# Side-chain swaps in an antibody against an anti-anti-sigma factor

The starting design is an antibody Fv modelled against a mostly helical face of an anti-anti-sigma factor from Catenuloplanes.

Target: MKSEDGEGTIRLSISGDVDNDVAPALTDIIANAADQPGTGPIVVDLDRVSALTAAGIRALLEGRAAAERCDRPYRIVNVHDETAGHALRVSGLADIAEPVTVVHQRR

Starting design: VH: QVQLVQSGAEVKKPGSSVKVSCKASGYTFTDYDINWVRQAPGQGLEWMGRIYPKIGLIDYNGKFKGRVTITADKSTSTAYMELSSLRSEDTAVYYCARSELIQPDLDYWGQGTLVTVSS VL: DIVMTQTPLSLPVTPGEPASISCRSSKSLQRPYGRKKLYWYLQKPGQSPQLLIYQVSNRFSGVPDRFSGSGSGTDFTLKISRVEAEDVGVYYCAQDYNFTLTFGGGTKVEIK

Here is the predicted structure of the unmutated complex.
Amino acid sequence: MKSEDGEGTIRLSISGDVDNDVAPALTDIIANAADQPGTGPIVVDLDRVSALTAAGIRALLEGRAAAERCDRPYRIVNVHDETAGHALRVSGLADIAEPVTVVHQRR
Amino acid sequence: QVQLVQSGAEVKKPGSSVKVSCKASGYTFTDYDINWVRQAPGQGLEWMGRIYPKIGLIDYNGKFKGRVTITADKSTSTAYMELSSLRSEDTAVYYCARSELIQPDLDYWGQGTLVTVSS
Amino acid sequence: DIVMTQTPLSLPVTPGEPASISCRSSKSLQRPYGRKKLYWYLQKPGQSPQLLIYQVSNRFSGVPDRFSGSGSGTDFTLKISRVEAEDVGVYYCAQDYNFTLTFGGGTKVEIK
């Protein structure tokens, strides 16, 4: 069980375009999550992100630094190749960024 | 120790392009941003963009409307800035400057490259 | 873009006297958890700019302690407690709050 007493995943679901207007808030949200009690990972879920700009990548890098300062694992999940996958593969975040998992195609 | 050495001064005609180089030494080139900043004669500083060479991450100042292309060659530890469709207003000293990825403090600067655009 | 407005544009000083330079941003740079992305640079005559202050108030390596930075929100200040002849030049504030770096217009400090 993940609990608040020393474990617990904090999942942050991000949506829309992550551009210069949004990127500072993304950093702040990740840093706030990392500062919460617990040692479980910070999981940034990009499933609903429609575009990830250079500013968005920099915010995710700042978020990694914040999680590291708090000794929390940091994962980026549900990366869609067509919207964010290329940027994350080349960003130095590739080793912690996971693509959308597709088990079966449905019609 | 840390050193950024830029290519020499250039005189260009309107409508042409210029490409300025910035060779880095004394540190791990791919761990830091290289920024490009220009200064017209008697004027202030204007940021043009930056590149994080490790991943090829580039931020542009939208003011230049795609006239600026920033690149880096990791094998030679050299960053480049190309400005196209030159106008007389582009006459300036162009600087490269290093910054930390998380902390964009421009801690070391190149010597500057004068680009003069005249007919 | 976030506009940085510096005052004064020109600051003649007598050596040994204090100097104060103001920098105001068009948007608040206050962040609850983010890094303080406000910086000060000095460009001495005929030289490239050099970093003086990072993160509002931290002196860069080798910068004398007569330089101090302060401020929050939209209002930031660089102070020189006792100006020396080597301090002449143009001072620029800069911000990178939204990942678009912008500089103030500069403040020329000169000996009168």
């Amino acid at each position: 069980m993940k609990s608040e007493d020393g474990e617990g995943t904090i999942r942050l679901s991000i949506s829309g375009d992550v551009d210069n207007d949004v990127a500072p808030a993304l950093t702040d949200i990740i840093a706030n999550a990392a500062d919460q009690p617990g040692t479980g990972p910070i999981v940034v879920d990009l499933d609903r992100v429609s575009a990830l700009t250079a500013a968005g990548i920099r915010a995710l890098l700042e978020g990694r630094a914040a999680a590291e300062r708090c000794d929390r694992p940091y994962r980026i999940v549900n990366v869609h190749d067509e919207t964010a996958g290329h940027a994350l593969r080349v960003s130095g975040l590739a080793d912690i960024a996971e693509p959308v998992t597709v088990v079966h195609q449905r019609r | 120790q840390v050193q950024l050495v830029q290519s020499g001064a250039e005189v260009k005609k309107p409508g042409s392009s210029v490409k300025v180089s910035c060779k880095a030494s004394g540190y791990t080139f791919t761990d830091y941003d290289i920024n490009w900043v220009r200064q017209a004669p008697g004027q202030g500083l204007e940021w043009m963009g930056r590149i994080y060479p490790k991943i090829g991450l580039i931020d542009y100042n939208g003011k230049f409307k795609g006239r600026v292309t920033i690149t880096a060659d990791k094998s030679t530890s050299t960053a480049y800035m190309e400005l196209s469709s030159l106008r007389s207003e582009d006459t300036a000293v162009y600087y490269c400057a290093r910054s930390e990825l998380i902390q964009p403090d421009l801690d070391y600067w190149g010597q500057g490259t004068l680009v003069t655009v005249s007919s | 873009d976030i506009v940085m407005t510096q005052t004064p544009l020109s600051l003649p000083v007598t050596p040994g006297e204090p100097a104060s330079i103001s920098c105001r941003s068009s948007k608040s740079l206050q962040r609850p958890y983010g890094r303080k992305k406000l910086y000060w640079y000095l460009q001495k005559p005929g030289q490239s700019p050099q970093l003086l202050i990072y993160q509002v108030s931290n002196r860069f390596s080798g910068v004398p302690d007569r330089f101090s930075g302060s401020g929050s929100g939209t209002d930031f200040t660089l102070k020189i407690s006792r100006v020396e002849a080597e301090d002449v030049g143009v001072y620029y504030c800069a911000q990178d709050y939204n990942f678009t770096l912008t500089f103030g217009g500069g403040t020329k400090v000169e000996i009168k």

Numbering is sequential along each chain. Antibody residues carry a heavy-chain or light-chain label, and all others belong to the target.

The heavy chain surrounds Arg58 and reaches Ser91, while the light chain lies along Asn20 to Asn32 and forms salt bridges with Glu62. Every binding outcome here is computed from the interface of a predicted structure, and nothing is measured. Each step alters the parent sequence, meaning the best design so far.

## Heavy-chain Arg50Tyr, Asp59Ser, Ile102Thr; light-chain Tyr97Gln

Problem: Heavy-chain Arg50 and Asp59 contact Arg58, heavy-chain Ile102 rests on Glu62 and Ala65, and light-chain Tyr97 meets Pro24. How do neutral, polar replacements fare?

Solution: The predicted loss is large, with no reliable pose. Removing a salt bridge to Arg58 may contribute, but no swap is isolated.

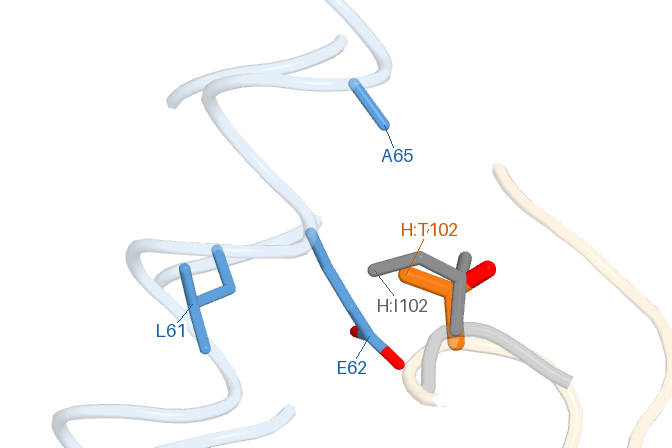
Heavy-chain Ile102Thr overlaid on the parent pose, old side chain gray and new orange, with target Leu61, Glu62 and Ala65 blue. In every panel, a dashed line is a polar contact in that particular model; some don't hold up in repeat predictions, and the text doesn't count them.

## Heavy-chain Ile102Phe

Problem: The isoleucine lies against Glu62 and Ala65. What does phenylalanine do there?

Solution: It brings a large predicted loss and an uncertain placement. The ring may be too bulky for this spot on the helix.

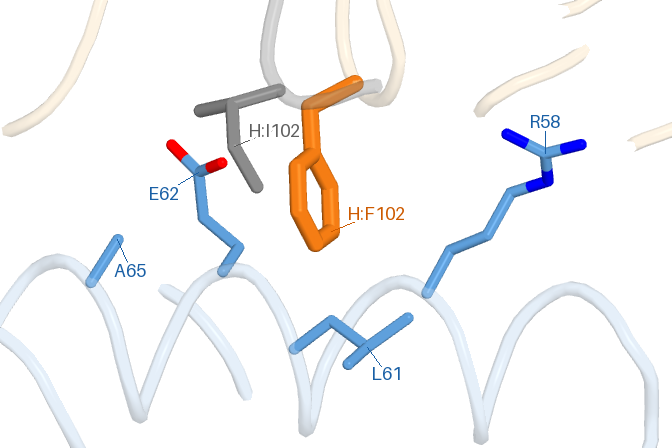
Heavy-chain Ile102Phe near target Leu61, Glu62 and Ala65.

## Light-chain Asn98Trp

Problem: This asparagine hydrogen-bonds to Asn20 through its backbone. What if it becomes tryptophan?

Solution: A large predicted loss follows, without a dependable pose. A backbone bond needs no particular side chain, so crowding or a changed loop shape is a plausible cause.

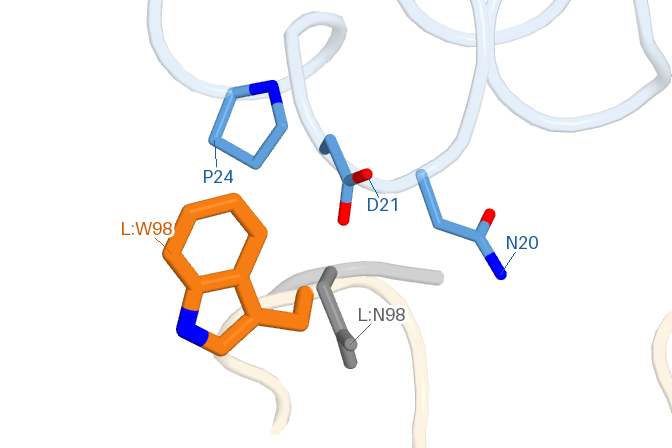
Light-chain Asn98Trp beside target Asn20, Asp21 and Pro24.

## Heavy-chain Arg50Ile, Leu57Val, Ile102Arg; light-chain Arg31Gly

Problem: Heavy-chain Arg50 and Leu57 touch Arg58, and heavy-chain Ile102 touches Glu62. Light-chain Arg31 pairs with Asp28 and Glu62. What comes of replacing all four?

Solution: The result is a large predicted loss, and the new contacts are unclear. Glycine cannot keep the arginine's salt bridges, one of several possible causes.

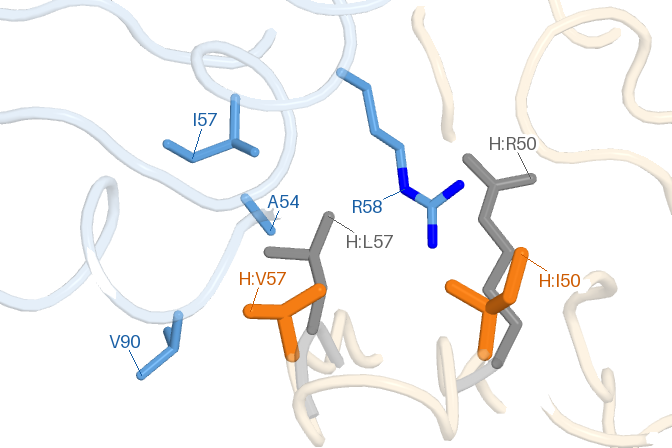
Heavy-chain Leu57Val and Arg50Ile on the parent pose, near target Ala54, Ile57 and Arg58.

## Heavy-chain Arg50Glu, Asp59Glu, Ile102Arg; light-chain Tyr33Leu

Problem: Heavy-chain Arg50 and Asp59 adjoin Arg58, heavy-chain Ile102 meets Glu62, and light-chain Tyr33 hydrogen-bonds to Asn32. How do complementary charges and a leucine perform?

Solution: They give a large predicted loss and no settled pose. Matching charges apparently cannot make up for the altered shapes or the missing hydroxyl.

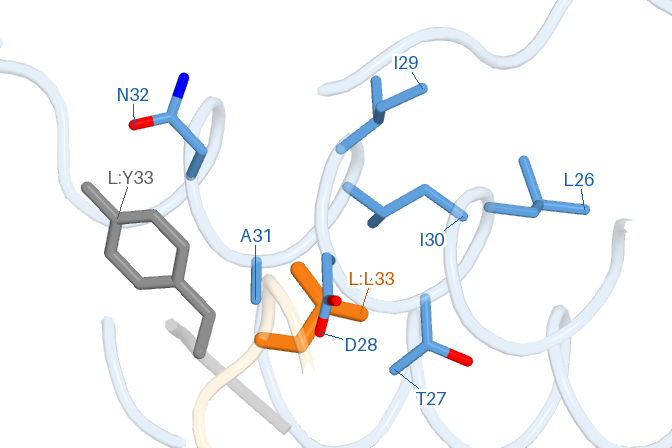
Light-chain Tyr33Leu on the parent pose, near target Asp28, Ala31 and Asn32.

## Light-chain Phe99Tyr

Problem: The phenylalanine nestles among Ala23, Ala55, Arg58, Ala59 and Glu62. What does adding a hydroxyl do?

Solution: Predicted binding is essentially unchanged, so the parent sequence stays. Tyrosine keeps most of the packing and hydrogen-bonds to Thr27 and Glu62, perhaps just repaying the cost of taking its hydroxyl out of water.

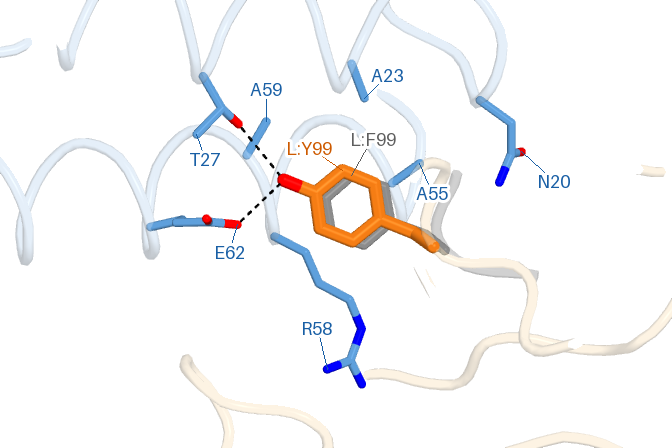
Light-chain Phe99Tyr among target Ala23, Thr27, Arg58 and Glu62.

## Heavy-chain Leu57Phe

Problem: The leucine sits against Ala54, Ile57 and Arg58. How does an aromatic ring compare?

Solution: This swap alone causes a large predicted loss, leaving no trustworthy pose. Both residues are hydrophobic, so size or shape probably matters.

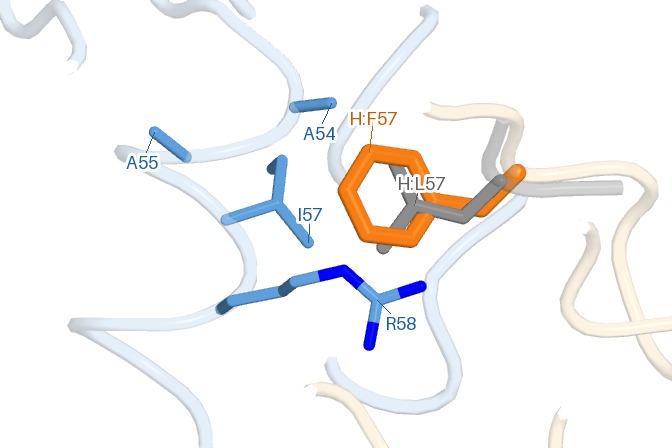
Heavy-chain Leu57Phe on the parent pose, near target Ala54, Ile57 and Arg58.

## Heavy-chain Arg50Tyr, Tyr52Asn, Leu101Gln; light-chain Gly34Ser

Problem: Heavy-chain Arg50 presses on Arg58, which heavy-chain Tyr52 and Leu101 only graze. The backbone of light-chain Gly34 bonds to Asp28. What follows from these swaps?

Solution: Predicted binding suffers a large loss. With the complex poorly defined, contacts cannot explain why.

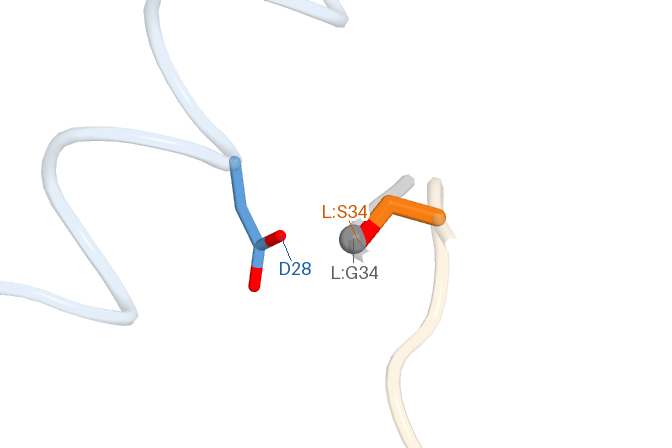
Light-chain Gly34Ser on the parent pose, beside target Asp28.

## Heavy-chain Ile55Met; light-chain Arg31Val, Gly34Ala, Tyr97Val

Problem: Heavy-chain Ile55 touches Ser91, while light-chain Arg31, Gly34 and Tyr97 between them hold Pro24, Asp28 and Glu62. What do nonpolar replacements bring?

Solution: They bring a predicted loss. Methionine extends to Leu61 and Gly92, but the swapped light-chain residues give up their salt bridges and hydrogen bonds, and light-chain Tyr33 loses its bond to Asn32. Those losses likely outweigh the added packing.

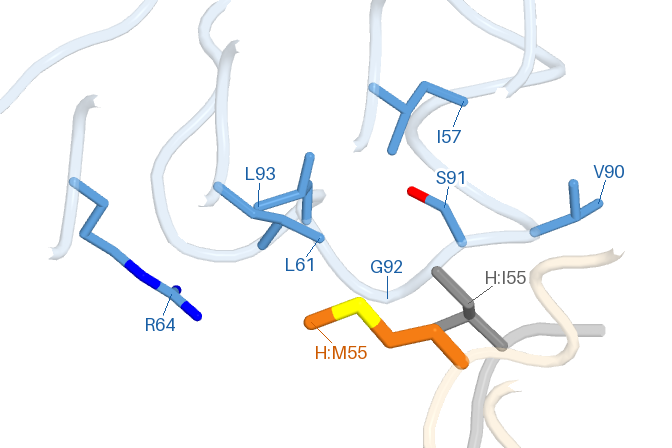
Heavy-chain Ile55Met near target Leu61, Ser91 and Gly92.

## Heavy-chain Tyr52Asp, Ile55Asp, Gly56Asp; light-chain Phe99Tyr

Problem: Heavy-chain Tyr52 brushes Arg58, heavy-chain Ile55 meets Ser91, and heavy-chain Gly56 has no steady partner. Light-chain Phe99 packs between Ala23 and Ala59. How do three aspartates and a tyrosine fare?

Solution: A loss is predicted. Heavy-chain Asp55 bonds to the Gly92 backbone and the tyrosine again bonds to Thr27 and Glu62, but heavy-chain Ile102 leaves Ala65. Since the tyrosine is neutral alone, the clustered acids are the likelier cause.

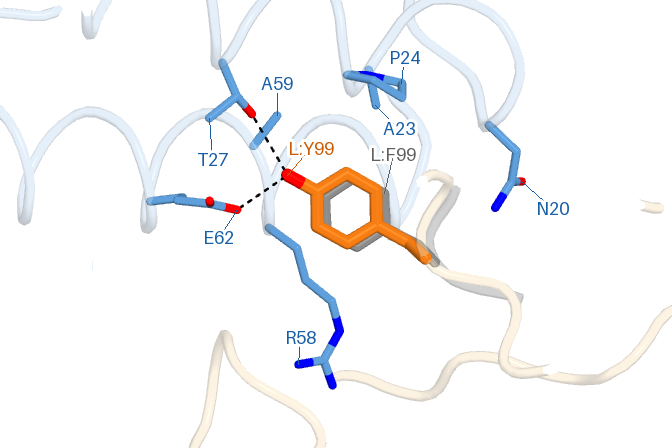
Light-chain Phe99Tyr with target Thr27, Ala59 and Glu62.

## Heavy-chain Asp33Asn

Problem: The aspartate forms a salt bridge with Arg58. What happens with its neutral amide?

Solution: The predicted loss is large, and no convincing pose emerges. Asparagine is nearly the same size, which points to the negative charge as what matters.

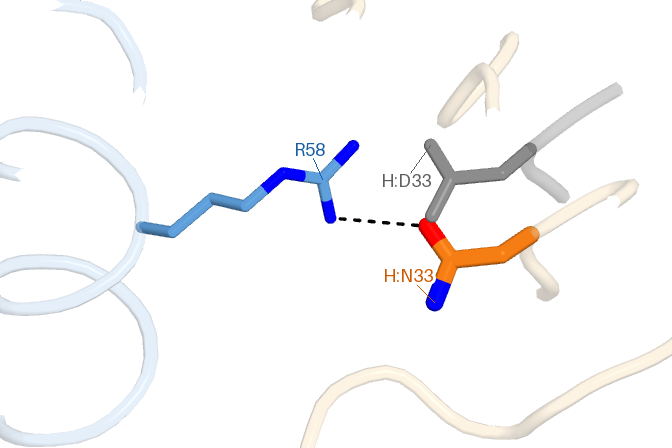
Heavy-chain Asp33Asn beside target Arg58.

## Heavy-chain Asp33Gly, Arg50Leu, Ile55Gly, Asp59Tyr

Problem: Heavy-chain Asp33, Arg50 and Asp59 surround Arg58, and heavy-chain Ile55 contacts Ser91. How does an uncharged set behave?

Solution: It shows a large predicted loss and cannot be placed reliably. Both acidic partners of Arg58 are gone, a likely cause given the previous step.

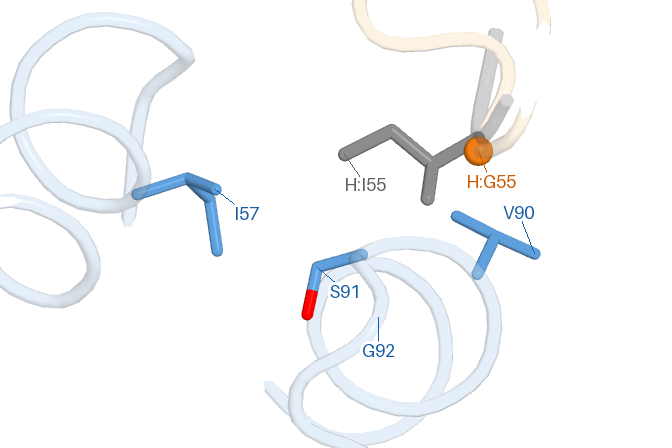
Heavy-chain Ile55Gly on the parent pose, near target Val90, Ser91 and Gly92.

## Heavy-chain Ile55His, Leu57Gly; light-chain Arg31Phe, Thr100Leu

Problem: Heavy-chain Ile55 meets Ser91, and heavy-chain Leu57 covers Ala54, Ile57 and Arg58. Light-chain Arg31 pairs with Asp28 and Glu62, and light-chain Thr100 bonds to Asn20. What is the effect of swapping them together?

Solution: A large predicted loss results, with the pose in doubt. Removing the leucine's packing and the arginine's charge could each contribute.

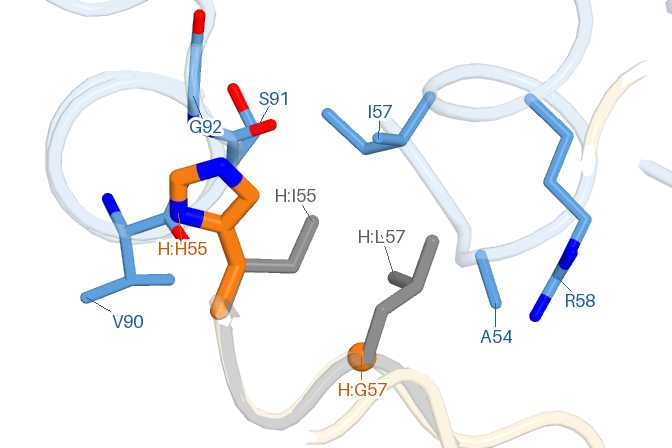
Heavy-chain Ile55His and Leu57Gly on the parent pose, near target Ala54, Ile57 and Ser91.

## Heavy-chain Ile55Ser, Leu57Tyr, Asp59Phe; light-chain Tyr97Leu

Problem: Heavy-chain Ile55 touches Ser91, heavy-chain Leu57 and Asp59 contact Arg58, and light-chain Tyr97 rests on Pro24. Where do these swaps lead?

Solution: They lead to a large predicted loss and an unresolved interface. Two new rings may crowd Arg58, and one of them replaces a salt-bridge partner.

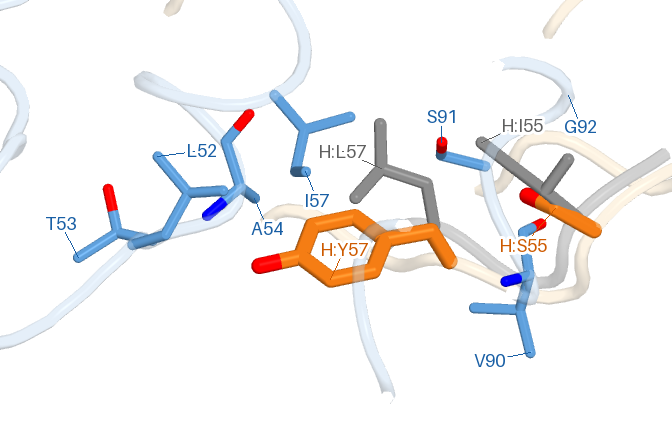
Heavy-chain Leu57Tyr and Ile55Ser on the parent pose, near target Ala54, Ile57 and Ser91.

## Heavy-chain Ile55Phe, Pro104Gly; light-chain Phe99Tyr, Thr100Leu

Problem: Heavy-chain Ile55 meets Ser91, while heavy-chain Pro104 has no steady contact. Light-chain Phe99 packs between Ala23 and Ala59, and light-chain Thr100 bonds to Asn20. How does this combination fare?

Solution: It yields a predicted gain and becomes the parent sequence. Heavy-chain Phe55 spans Leu61, Ser91 and Gly92, light-chain Tyr99 bonds to Thr27 and Glu62, and light-chain Arg35 adds a backbone bond to Glu62. Light-chain Leu100 only skims Asn20, and heavy-chain Gly104 makes no lasting contact. Broader packing may help, but no single swap can take the credit.

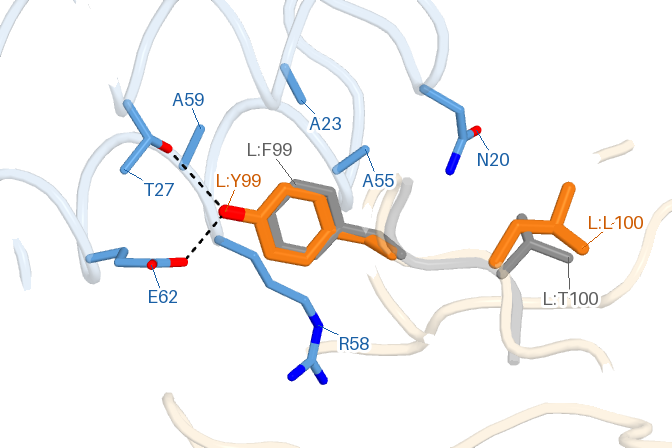
Light-chain Phe99Tyr and Thr100Leu near target Asn20, Thr27 and Glu62.

## Light-chain Tyr97Leu

Problem: The tyrosine lies against Pro24. What does leucine do in its place?

Solution: The swap gives a predicted loss. Leucine still contacts Pro24 and light-chain Leu100 settles on Asn20, but light-chain Arg35 loses its bond to Glu62 and its closeness to Arg69. An aromatic face may suit the proline ring better.

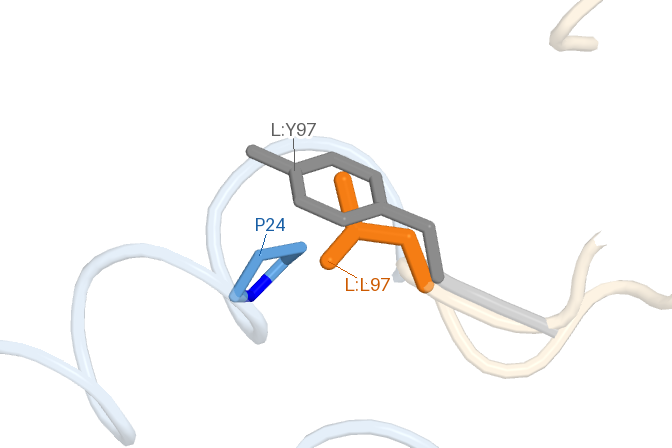
Light-chain Tyr97Leu beside target Pro24.

## Heavy-chain Phe55Thr, Asp59Lys; light-chain Asn98His, Tyr99Phe

Problem: Heavy-chain Phe55 covers Leu61, Ser91 and Gly92, and heavy-chain Asp59 pairs with Arg58. Light-chain Asn98 bonds to Asn20, and light-chain Tyr99 to Thr27 and Glu62. What does replacing them do?

Solution: The model returns a large predicted loss and no firm pose. Lysine plausibly repels Arg58, though the other swaps may share the blame.

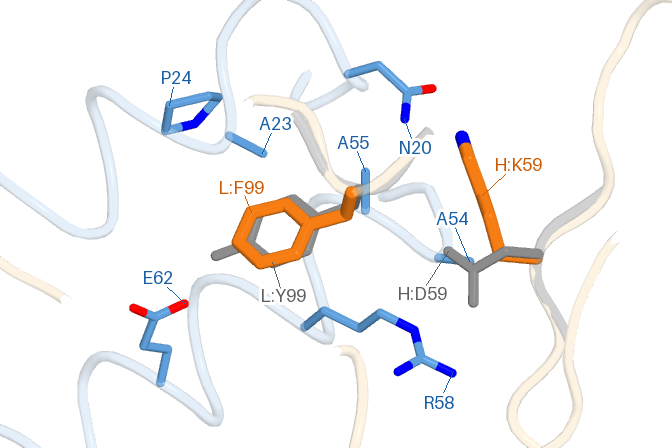
Light-chain Tyr99Phe and heavy-chain Asp59Lys on the parent pose, near target Ala55, Arg58 and Glu62.

## Light-chain Arg35Pro

Problem: The arginine bonds to Glu62 through its backbone and lies close to Arg69. What happens with proline?

Solution: A gain is predicted, and the swap is kept. Proline only grazes Glu62, while light-chain Leu100 now rests on Asn20. Heavy-chain Ile102 loses contact with Leu61, and light-chain Arg31 loses its salt bridge to Asp28. Relief of repulsion from Arg69, or a stiffer loop, may outweigh these costs.

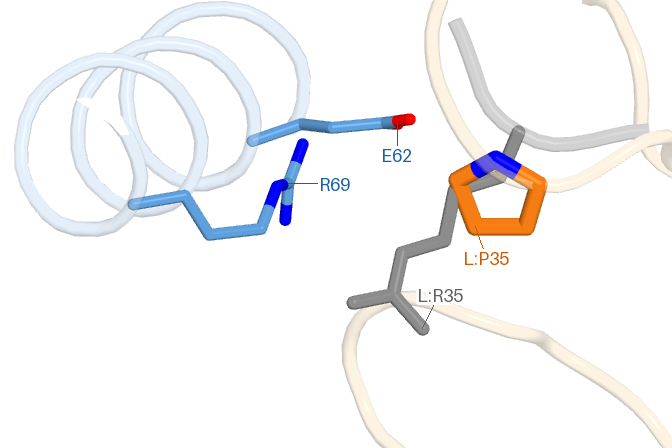
Light-chain Arg35Pro near target Glu62 and Arg69.

## What this target wants from a binder

The best design carries heavy-chain Ile55Phe and Pro104Gly with light-chain Arg35Pro, Phe99Tyr and Thr100Leu, for a large predicted gain over the start and a confidently modelled interface.

Final design: VH: QVQLVQSGAEVKKPGSSVKVSCKASGYTFTDYDINWVRQAPGQGLEWMGRIYPKFGLIDYNGKFKGRVTITADKSTSTAYMELSSLRSEDTAVYYCARSELIQGDLDYWGQGTLVTVSS VL: DIVMTQTPLSLPVTPGEPASISCRSSKSLQRPYGPKKLYWYLQKPGQSPQLLIYQVSNRFSGVPDRFSGSGSGTDFTLKISRVEAEDVGVYYCAQDYNYLLTFGGGTKVEIK

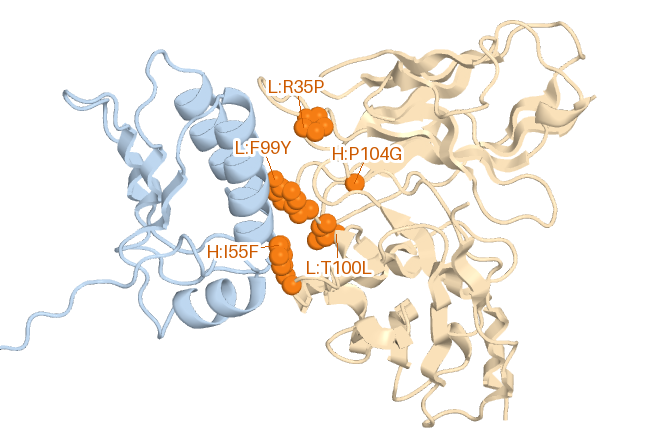
The whole final complex, target pale blue and binder pale orange, with side chains that differ from the start as orange spheres.

The predictions favor acids around Arg58, at heavy-chain Asp33 and probably heavy-chain Asp59, which changes only alongside other swaps. Glu62 is met by positive charge from light-chain Arg31 and Lys37, whereas near Arg69, light-chain position 35 does better with proline than arginine.

For packing, they favor aliphatic heavy-chain Leu57 and Ile102 against the helix and aromatic light-chain Tyr97 on Pro24. Phenylalanine and tyrosine serve about equally at light-chain position 99. Heavy-chain Phe55 fits over Leu61, Ser91 and Gly92, although its own contribution is untested.

The changes to avoid, by these predictions, are removing the acids beside Arg58, placing phenylalanine at heavy-chain position 57 or 102, and placing tryptophan at light-chain position 98.